# A nanobody against the catalytic subunit of molybdopterin synthase

The surface covered by this nanobody combines hydrophobic strands, helices bearing charged side chains, and adjoining loops. It belongs to the molybdopterin synthase catalytic subunit from Pseudomonadota. All structures and effects on binding here are computed, and none is measured.

Target sequence: MDVRVQEEPFDAAAEYAAFRAADGRGATVMFTGTVRGHGADADIAAMTLEHYPAMTGKVLEDIVAEARARWPLKAVRVIHRHGRLTPGEEIVLVLTAADHRHDAFAAAQFLMDWLKTKAPFWKREETASGPRWVGAKSSDDEAAARWEK

Starting nanobody: QVQLQESGGGLVQAGGSLRLSCAASERLDNLIAIGWFRQGPGKEREFAAAIIWSLNKPYYADSVKGRFTISRDNDKNTVYLQMNSLKPDDTAVYYCAALKAVDDYYVFVGVGKLYWGQGTQVTVSS

Backbone model:
């Protein structure tokens, strides 16, 4: 199954090993993204990502299907977490495999750019006084837009 | 701040139809997603239907697929939910919801802010 949406942590090394064991692939790309504890305005202790499972799984499957339509991928795995996340925890894992490195790299970059801008997750509002959310913005939208026609 | 105004709720007999409307205070293409959730008596709020704007594709909960159709009028910043073959189990308050992207420095994935309308009651009598 190409896509998993889960609350539990994943073991990126184990996921990579299982992904490689399925087939000899040519080129493999692995990306992970983590929660930062330090921000532009403040540090955080935790954040909680919410989603609606019936929608998010289908959306992520459609994003992966688009990557497969654009590049000749041998295999794809996307794991996206939700729920409570603390600094240093991995939120996302992307694995791509292709005969040629250009395809594996391009698909991985495309998947991350589209997950960043199109995946329907939201942050649960904290009731306690907490840090303001600020950060990079237009550059992420520009990166995602280069894959649209 | 996204403001959402629902209309079109009411009382309908089982097997009947209703069309809900939700007018957004800004352009639909500024949103990650817009759609409908519902909350039945004694139940948790659940997803019904949504459009992911940049994918230009509707998504439906299994419980409504084939009976409900979400559509949009971009010029009016409005989404619609056409509800056909209504059942008593469809009785709920229906909420329009919009997900707008926010800048988030702490994560490498998409994060939005969810905005809700006031809700409109749909009651399906047997």
């Amino acid at each position: 199954m190409d896509v998993r949406v889960q609350e539990e942590p994943f073991d990126a090394a184990a996921e990579y090993a299982a992904f490689r064991a399925a087939d000899g692939r040519g080129a493999t790309v692995m990306f992970t993204g983590t929660v930062r504890g330090h921000g532009a305005d403040a540090d955080i202790a935790a954040m909680t990502l919410e989603h609606y499972p019936a929608m998010t799984g289908k959306v992520l499957e459609d994003i992966v299907a688009e990557a497969r339509a654009r590049w000749p991928l041998k295999a794809v795995r996307v794991i996206h977490r939700h729920g409570r996340l603390t600094p240093g925890e991995e939120i996302v894992l992307v694995l791509t495999a292709a005969d040629h490195r250009h395809d594996a790299f391009a698909a991985a970059q495309f998947l991350m750019d589209w997950l960043k801008t199109k995946a329907p997750f939201w942050k649960r509002e904290e009731t306690a006084s907490g840090p303001r959310w600020v950060g990079a913005k237009s550059s992420d939208d520009e990166a995602a837009a280069r894959w649209e026609k | 701040q996204v403001q959402l105004q629902e209309s079109g709720g009411g009382l309908v007999q089982a097997g009947g139809s209703l069309r809900l409307s939700c007018a957004a205070s800004e352009r639909l293409d500024n949103l990650i997603a817009i759609g409908w959730f519902r909350q039945g008596p004694g139940k948790e709020r659940e997803f019904a239907a949504a459009i992911i704007w940049s994918l230009n594709k509707p998504y439906y909960a299994d419980s409504v697929k084939g009976r409900f159709t979400i559509s949009r009028d971009n010029d009016k910043n409005t989404v619609y939910l056409q509800m056909n073959s209504l059942k008593p189990d469809d009785t709920a308050v229906y909420y329009c919801a919009a997900l707008k992207a926010v800048d988030d420095y702490y994560v490498f994935v998409g994060v939005g802010k969810l905005y809700w309308g006031q809700g409109t009651q749909v009651t399906v009598s047997s």

Numbering is sequential along each chain, without an antibody scheme. Initially, CDR2 lies against the target's helices while CDR3 reaches across its strands and loops. A script chooses each variant's mutations and applies them to the incumbent, the best design so far. Mutated residues always belong to the binder, and their contact partners to the target.

## Trp53 to Met, Tyr105 to Asp, Lys113 to Tyr

In CDR3, Tyr105 hydrogen-bonds to target Arg36 and rests against Gly39, while Lys113 grazes Glu125. Trp53 in CDR2 has no steady partner.

The modelled interface improves, and all three mutations are kept. Met53 stays free, Asp105 only brushes Arg36, and Tyr113 lies against Lys123. The new aromatic packing, or less positive charge near these basic residues, may help.

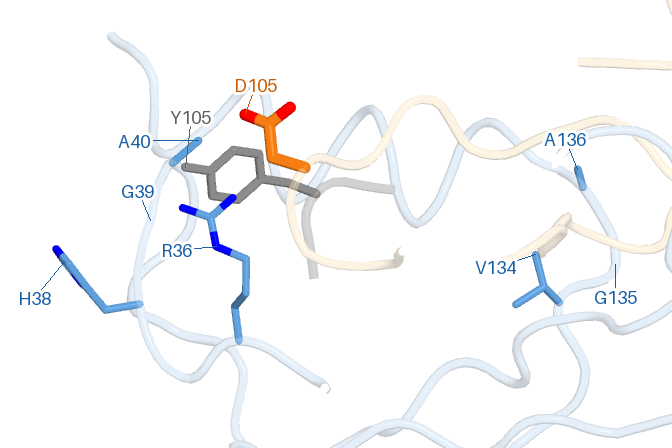
Tyr105 to Asp near target Arg36 and Gly39, with the old side chain gray, the new orange and target residues blue. Here and below, any dashes link polar atoms that lie close in one sampled model; some don't hold up in repeat predictions, and the text doesn't count them.

## Ser54 to Gly, Val102 to Ile, Val107 to Thr

Ser54 in CDR2 hydrogen-bonds to target Lys118. In CDR3, Val107 touches Met47 and Val102 is unengaged.

This variant scores above the incumbent and replaces it. The pose shifts: Gly54 loses the hydrogen bond, Ile102 skims Lys123, and Thr107 adds Ile91. Better seating may outweigh the lost bond.

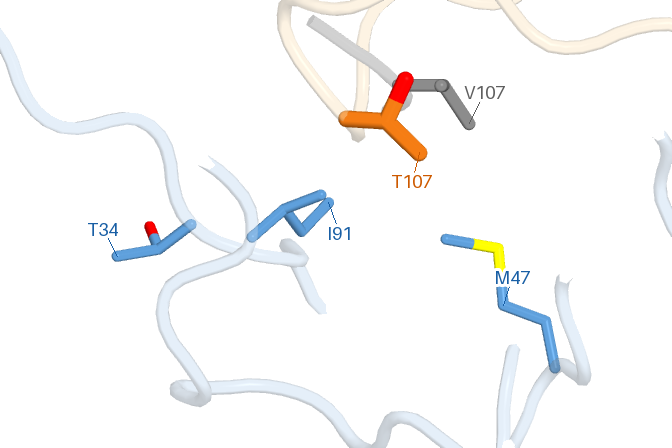
Val107 to Thr beside target Thr34, Met47 and Ile91.

## Tyr59 to Arg, Ile102 to Arg, Asp105 to Glu, Tyr113 to Phe

Tyr59 in CDR2 covers target Met55, Lys58 and Val59 and hydrogen-bonds to Asp62. Tyr113 touches Lys123 and hydrogen-bonds to Glu125; Ile102 and Asp105 make glancing contacts.

By the model, binding is far less likely, and no reliable pose emerges. Placing arginines near target lysines while removing two tyrosine hydroxyls is a possible cause.

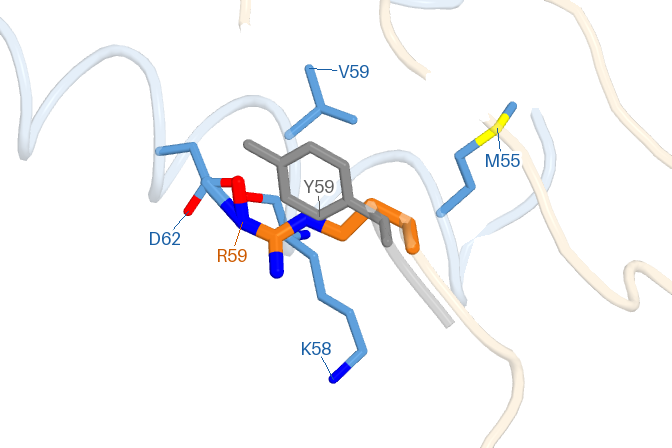
Tyr59 to Arg beside target Lys58, Val59 and Asp62.

## Gly110 to Arg, Tyr113 to Phe, Tyr115 to Trp

Within CDR3, Gly110 lightly meets target Leu115, Lys116, Ala119 and Phe121. Tyr113 engages Lys123 and Glu125, and Tyr115 has no partner.

The modelled interface deteriorates sharply. In a shifted pose, Arg110 presses against Lys116, Phe113 moves to Trp122, and Trp115 stays free. Crowding and charge repulsion at the former glycine plausibly displace the loop.

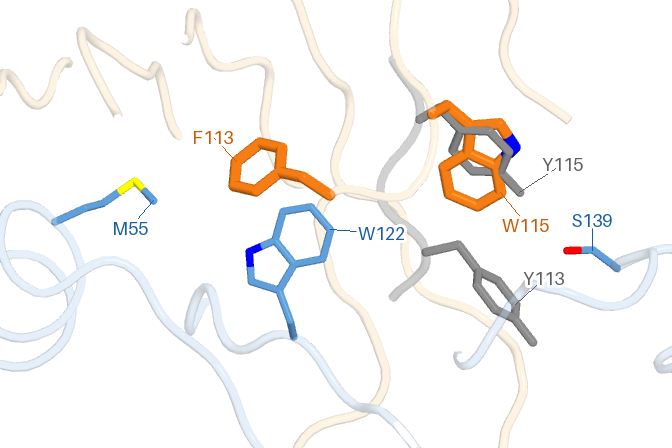
Tyr113 to Phe and Tyr115 to Trp with target Met55 and Trp122, the old binder superposed on the new pose.

## Ile52 to Tyr, Val111 to Ile, Tyr113 to Phe

Ile52 in CDR2 sits among target Val59, Lys118 and Pro120, and Val111 in CDR3 among Leu49, Trp122 and Lys123. Tyr113 bonds to Glu125.

The variant scores far below the incumbent and cannot be placed confidently. The two aliphatic sites may lack room for larger residues.

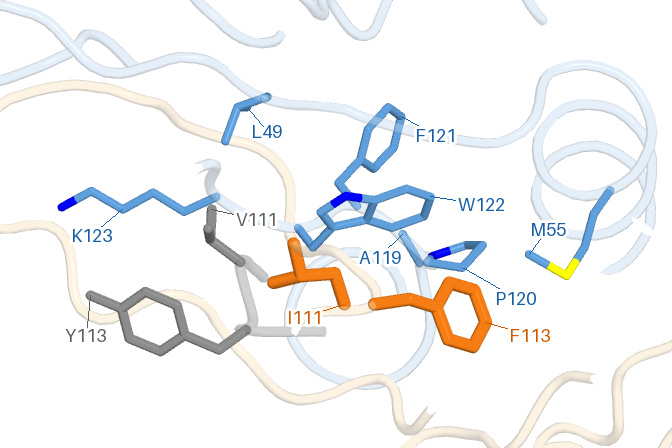
Val111 to Ile and Tyr113 to Phe near target Leu49, Trp122 and Lys123, superposed on the earlier pose.

## Lys57 to Tyr, Asp105 to His

Lys57 in CDR2 forms a salt bridge with target Asp62, while Asp105 grazes Arg36.

Binding becomes less likely in the model. The pose shifts, and both new residues merely brush those partners. Losing the charge pair is the likeliest explanation.

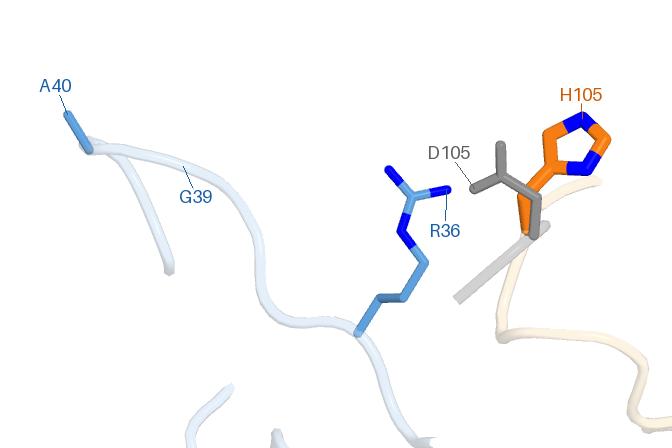
Asp105 to His near target Arg36, Gly39 and Ala40.

## Tyr59 to Leu, Gly112 to Leu, Tyr115 to Phe

Gly112 in CDR3 makes backbone hydrogen bonds with target Phe121 and Lys123. Tyr59 holds the helix at Asp62, and Tyr115 is free.

The result scores far below the incumbent, without a dependable pose. Leucine cannot reproduce Tyr59's hydrogen bond, and in place of glycine it may obstruct backbone pairing.

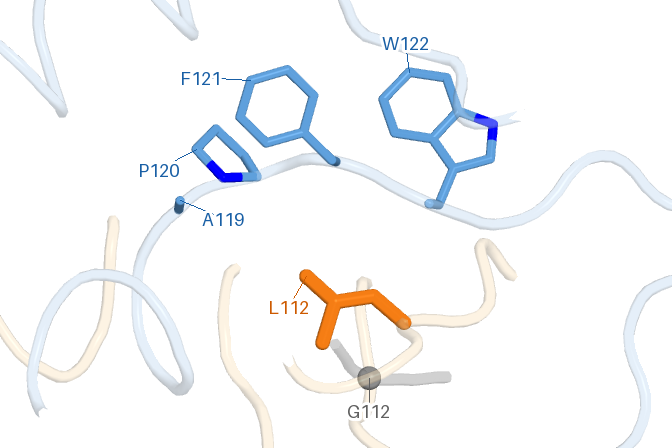
Gly112 to Leu beside target Pro120, Phe121 and Trp122.

## Leu55 to Phe, Lys57 to Tyr, Phe108 to Tyr

Leu55 in CDR2 contacts target Trp114 and Lys118, and Lys57 pairs with Asp62. Phe108 in CDR3 covers Phe31, Gly33 and Arg36.

Here the modelled interface deteriorates. Phe55 and Tyr108 retain those partners, and Tyr57 hydrogen-bonds to Asp62. A neutral bond may be a poor substitute for the salt bridge.

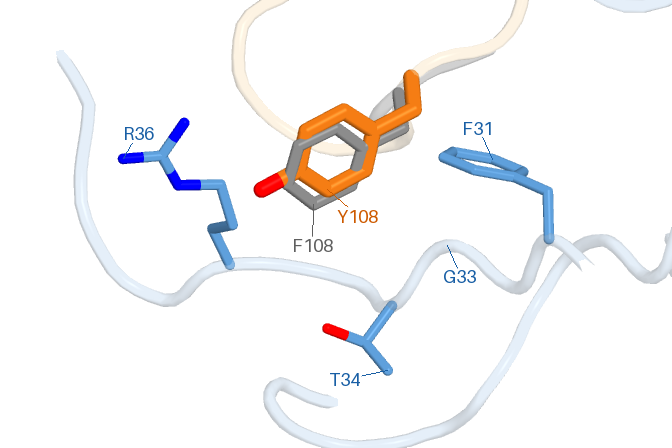
Phe108 to Tyr beside target Phe31, Gly33 and Arg36.

## Ala101 to Pro, Thr107 to Val, Phe108 to Ser

Ala101 in CDR3 lacks a partner, Thr107 touches target Met47 and Ile91, and Phe108 spans Phe31, Gly33 and Arg36.

The variant scores about level with the incumbent, which stays. Pro101 is free, Ser108 keeps only Gly33, and Val107 trades Ile91 for a backbone hydrogen bond to Lys116. Gains and losses may cancel.

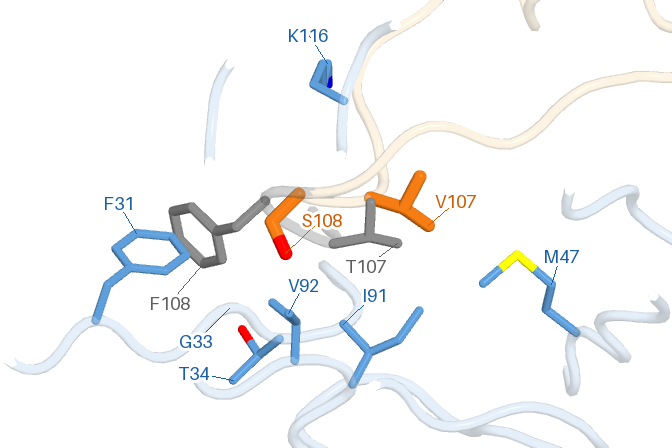
Phe108 to Ser and Thr107 to Val near target Phe31, Met47 and Lys116.

## Asn30 to Ser, Pro58 to Ala, Leu99 to Ile, Ala101 to Pro

Leu99 in CDR3 rests on target Pro120, Phe121 and Trp122. Asn30 in CDR1, Pro58 in CDR2 and Ala101 make no lasting contact.

The model finds this variant more likely to bind, and it becomes the incumbent. Ile99 loses Phe121, Pro101 skims Val134, and the others remain free. These contacts do not explain the gain.

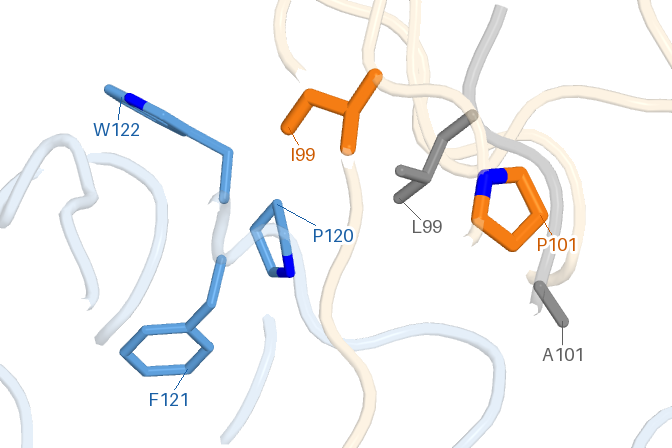
Leu99 to Ile and Ala101 to Pro with target Pro120, Phe121 and Trp122.

## Ile99 to Leu, Asp103 to Arg, Tyr106 to Met, Val109 to Lys

Along CDR3, Ile99 touches target Pro120 and Trp122; Asp103 meets Val134, Gly135 and Lys137; Tyr106 covers Arg36, Gly39 and Ile44; and Val109 nestles against His80, Ile91 and Val92.

The modelled interface deteriorates, and the pose moves. Leu99 keeps its partners, Arg103 disengages, and Met106 retains only a backbone bond to Arg36. Lys109 hydrogen-bonds to His80 but leaves Ile91 and Val92 for Lys116. Lost hydrophobic packing probably contributes.

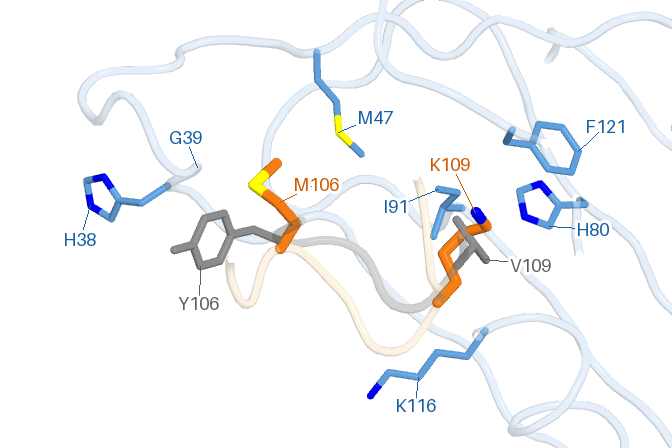
Tyr106 to Met and Val109 to Lys near target Gly39, His80 and Lys116.

## Tyr59 to Arg, Tyr106 to Phe, Phe108 to Glu, Val109 to Ile

Tyr59 contacts target Lys58, Val59 and Asp62, and Tyr106 the Arg36 loop. Phe108 covers Phe31 and Gly33, and Val109 the patch around Ile91.

Predicted binding is far less likely. Arg59 gains a salt bridge to Asp62 but loses Val59, Phe106 turns toward His38 and Met47, Glu108 loses Gly33, and Ile109 loses His80. The charge pair apparently cannot offset the disturbed packing.

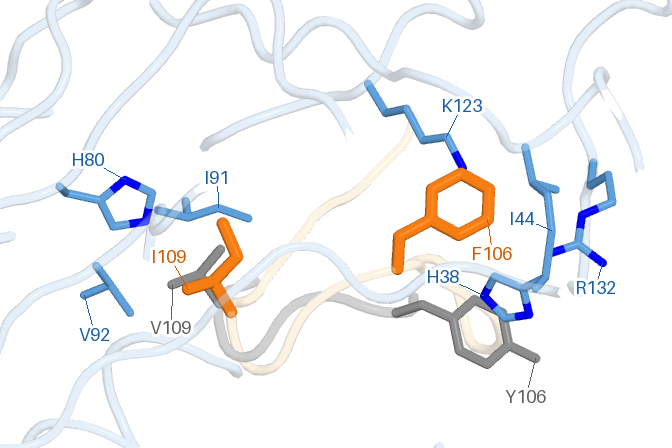
Tyr106 to Phe and Val109 to Ile near target His38, Ile91 and Val92.

## Ile32 to Tyr, Tyr59 to Trp, Asp105 to Gln

Ile32 in CDR1 leans on target Lys118, Tyr59 hydrogen-bonds to Asp62, and Asp105 now forms a salt bridge with Lys116.

This combination scores far below the incumbent. Tyr32 moves to Thr117 and the Lys116 backbone, Trp59 packs without the hydrogen bond, and Gln105 only grazes Arg36 and Lys137. The lost polar pairings may be responsible.

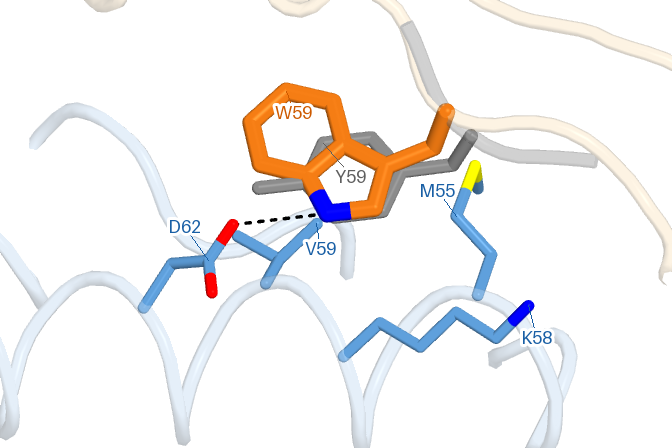
Tyr59 to Trp beside target Lys58, Val59 and Asp62.

## Ala50 to Ser, Leu55 to Val, Ile102 to Val, Tyr106 to Ser

Ala50 in CDR2 brushes target Met55, while Leu55 reaches Ile63, Trp114 and Lys118. Ile102 touches Lys123, and Tyr106 covers the Arg36 loop.

The modelled interface deteriorates greatly. Ser50 changes little, but Val55 loses Ile63, Val102 disengages, and Ser106 keeps only its backbone bond. The shorter side chains probably leave gaps.

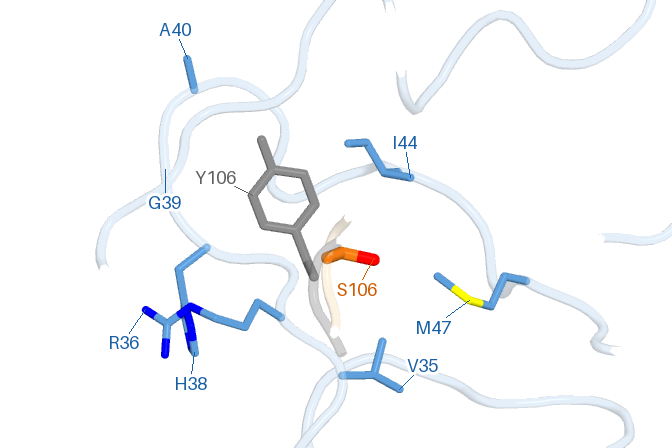
Tyr106 to Ser near target Arg36, Gly39 and Ile44.

## Ala50 to Tyr, Ile52 to Leu, Leu55 to Ile, Gly110 to Thr

Ala50, Ile52 and Leu55 face the target's helices, with Ile52 also reaching Pro120. Gly110 bonds to the backbone of target Leu115 and Lys116.

By the model, this variant is much less likely to bind. In an altered pose, Tyr50 packs against Met55, but Leu52 keeps only Val59, Ile55 loses Ile63, and Thr110 loses the Leu115 bond. Added bulk and changed branching may spoil a close fit.

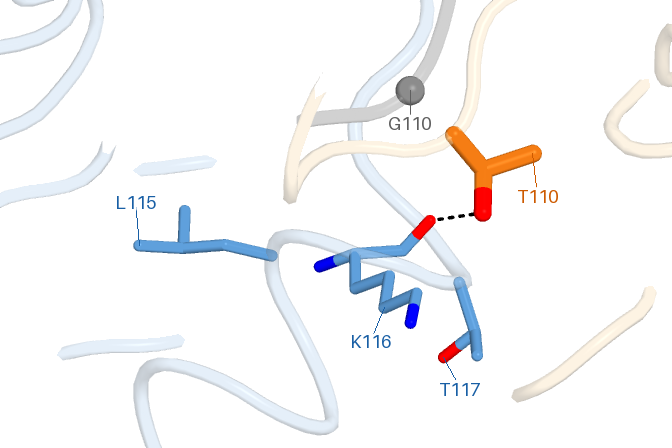
Gly110 to Thr beside target Leu115, Lys116 and Thr117.

## Gly54 to Arg, Tyr106 to Trp, Phe108 to Tyr, Leu114 to Gly

Gly54 skims target Lys118 and Glu148. Tyr106 covers the Arg36 loop, Phe108 covers Phe31 and Gly33, and Leu114 in CDR3 rests on Trp122.

The design scores far below the incumbent. Arg54 meets Lys118, Trp106 trades Gly39 and Ile44 for Met47, Tyr108 keeps its partners, and Gly114 scarcely reaches Trp122. Like charges and lost packing are both plausible causes.

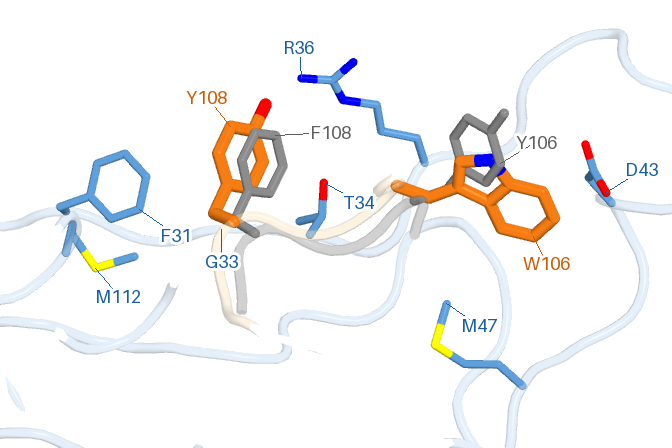
Tyr106 to Trp and Phe108 to Tyr near target Phe31, Arg36 and Met47.

## Tyr106 to His, Phe108 to Tyr

Tyr106 bonds through its backbone to target Arg36 and covers Gly39 and Ile44. Phe108 lies over Phe31 and Gly33.

The modelled interface improves, and both mutations are retained. His106 keeps the backbone bond, Gly39 and Ile44, and adds a hydrogen bond to the Ala42 backbone. Tyr108 extends to Arg36, and binder Asp104 gains a salt bridge with target Lys123. Polar rings seem to suit this loop, though neither mutation is tested alone.

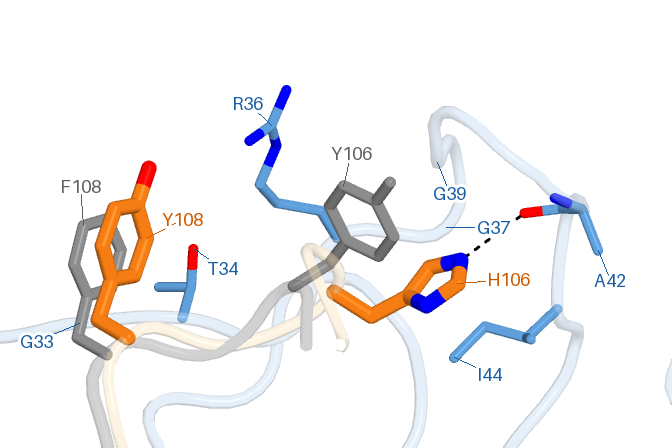
Tyr106 to His and Phe108 to Tyr near target Arg36, Ala42 and Ile44.

## The resulting design and the target's preferences

This last variant is the best overall, scoring far above the starting nanobody with a confidently predicted interface.

Final sequence: QVQLQESGGGLVQAGGSLRLSCAASERLDSLIAIGWFRQGPGKEREFAAAIIMGLNKAYYADSVKGRFTISRDNDKNTVYLQMNSLKPDDTAVYYCAAIKPIDDDHTYVGVGYLYWGQGTQVTVSS

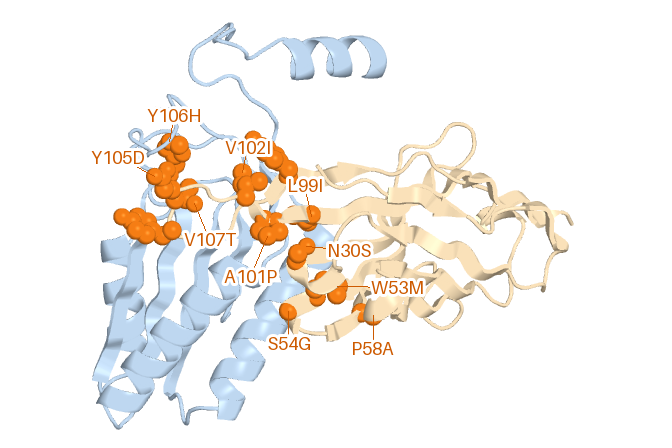
The final complex, with the target pale blue, the binder pale orange and side chains that differ from the start as orange spheres.

Because mutations come in groups, preferences at single positions are inferences. Against the helices, the predictions favor aliphatic binder residues Ile52 and Leu55, with a positive Lys57 and a hydrogen-bonding Tyr59 facing target Asp62.

In CDR3, they favor polar rings at 106 and 108, although serine at 108 is tolerated in one combination. Compact valines at 109 and 111 cover the strands, Ile99 and Leu114 meet target Trp122, and Tyr113 lies along target Lys123. Glycine appears best at binder positions 110 and 112, where the backbones approach closely.

The predictions argue against enlarging those glycines, replacing binder Lys57 or Tyr59, adding positive charge beside target Lys116 and Lys118, or trimming several packing side chains at once.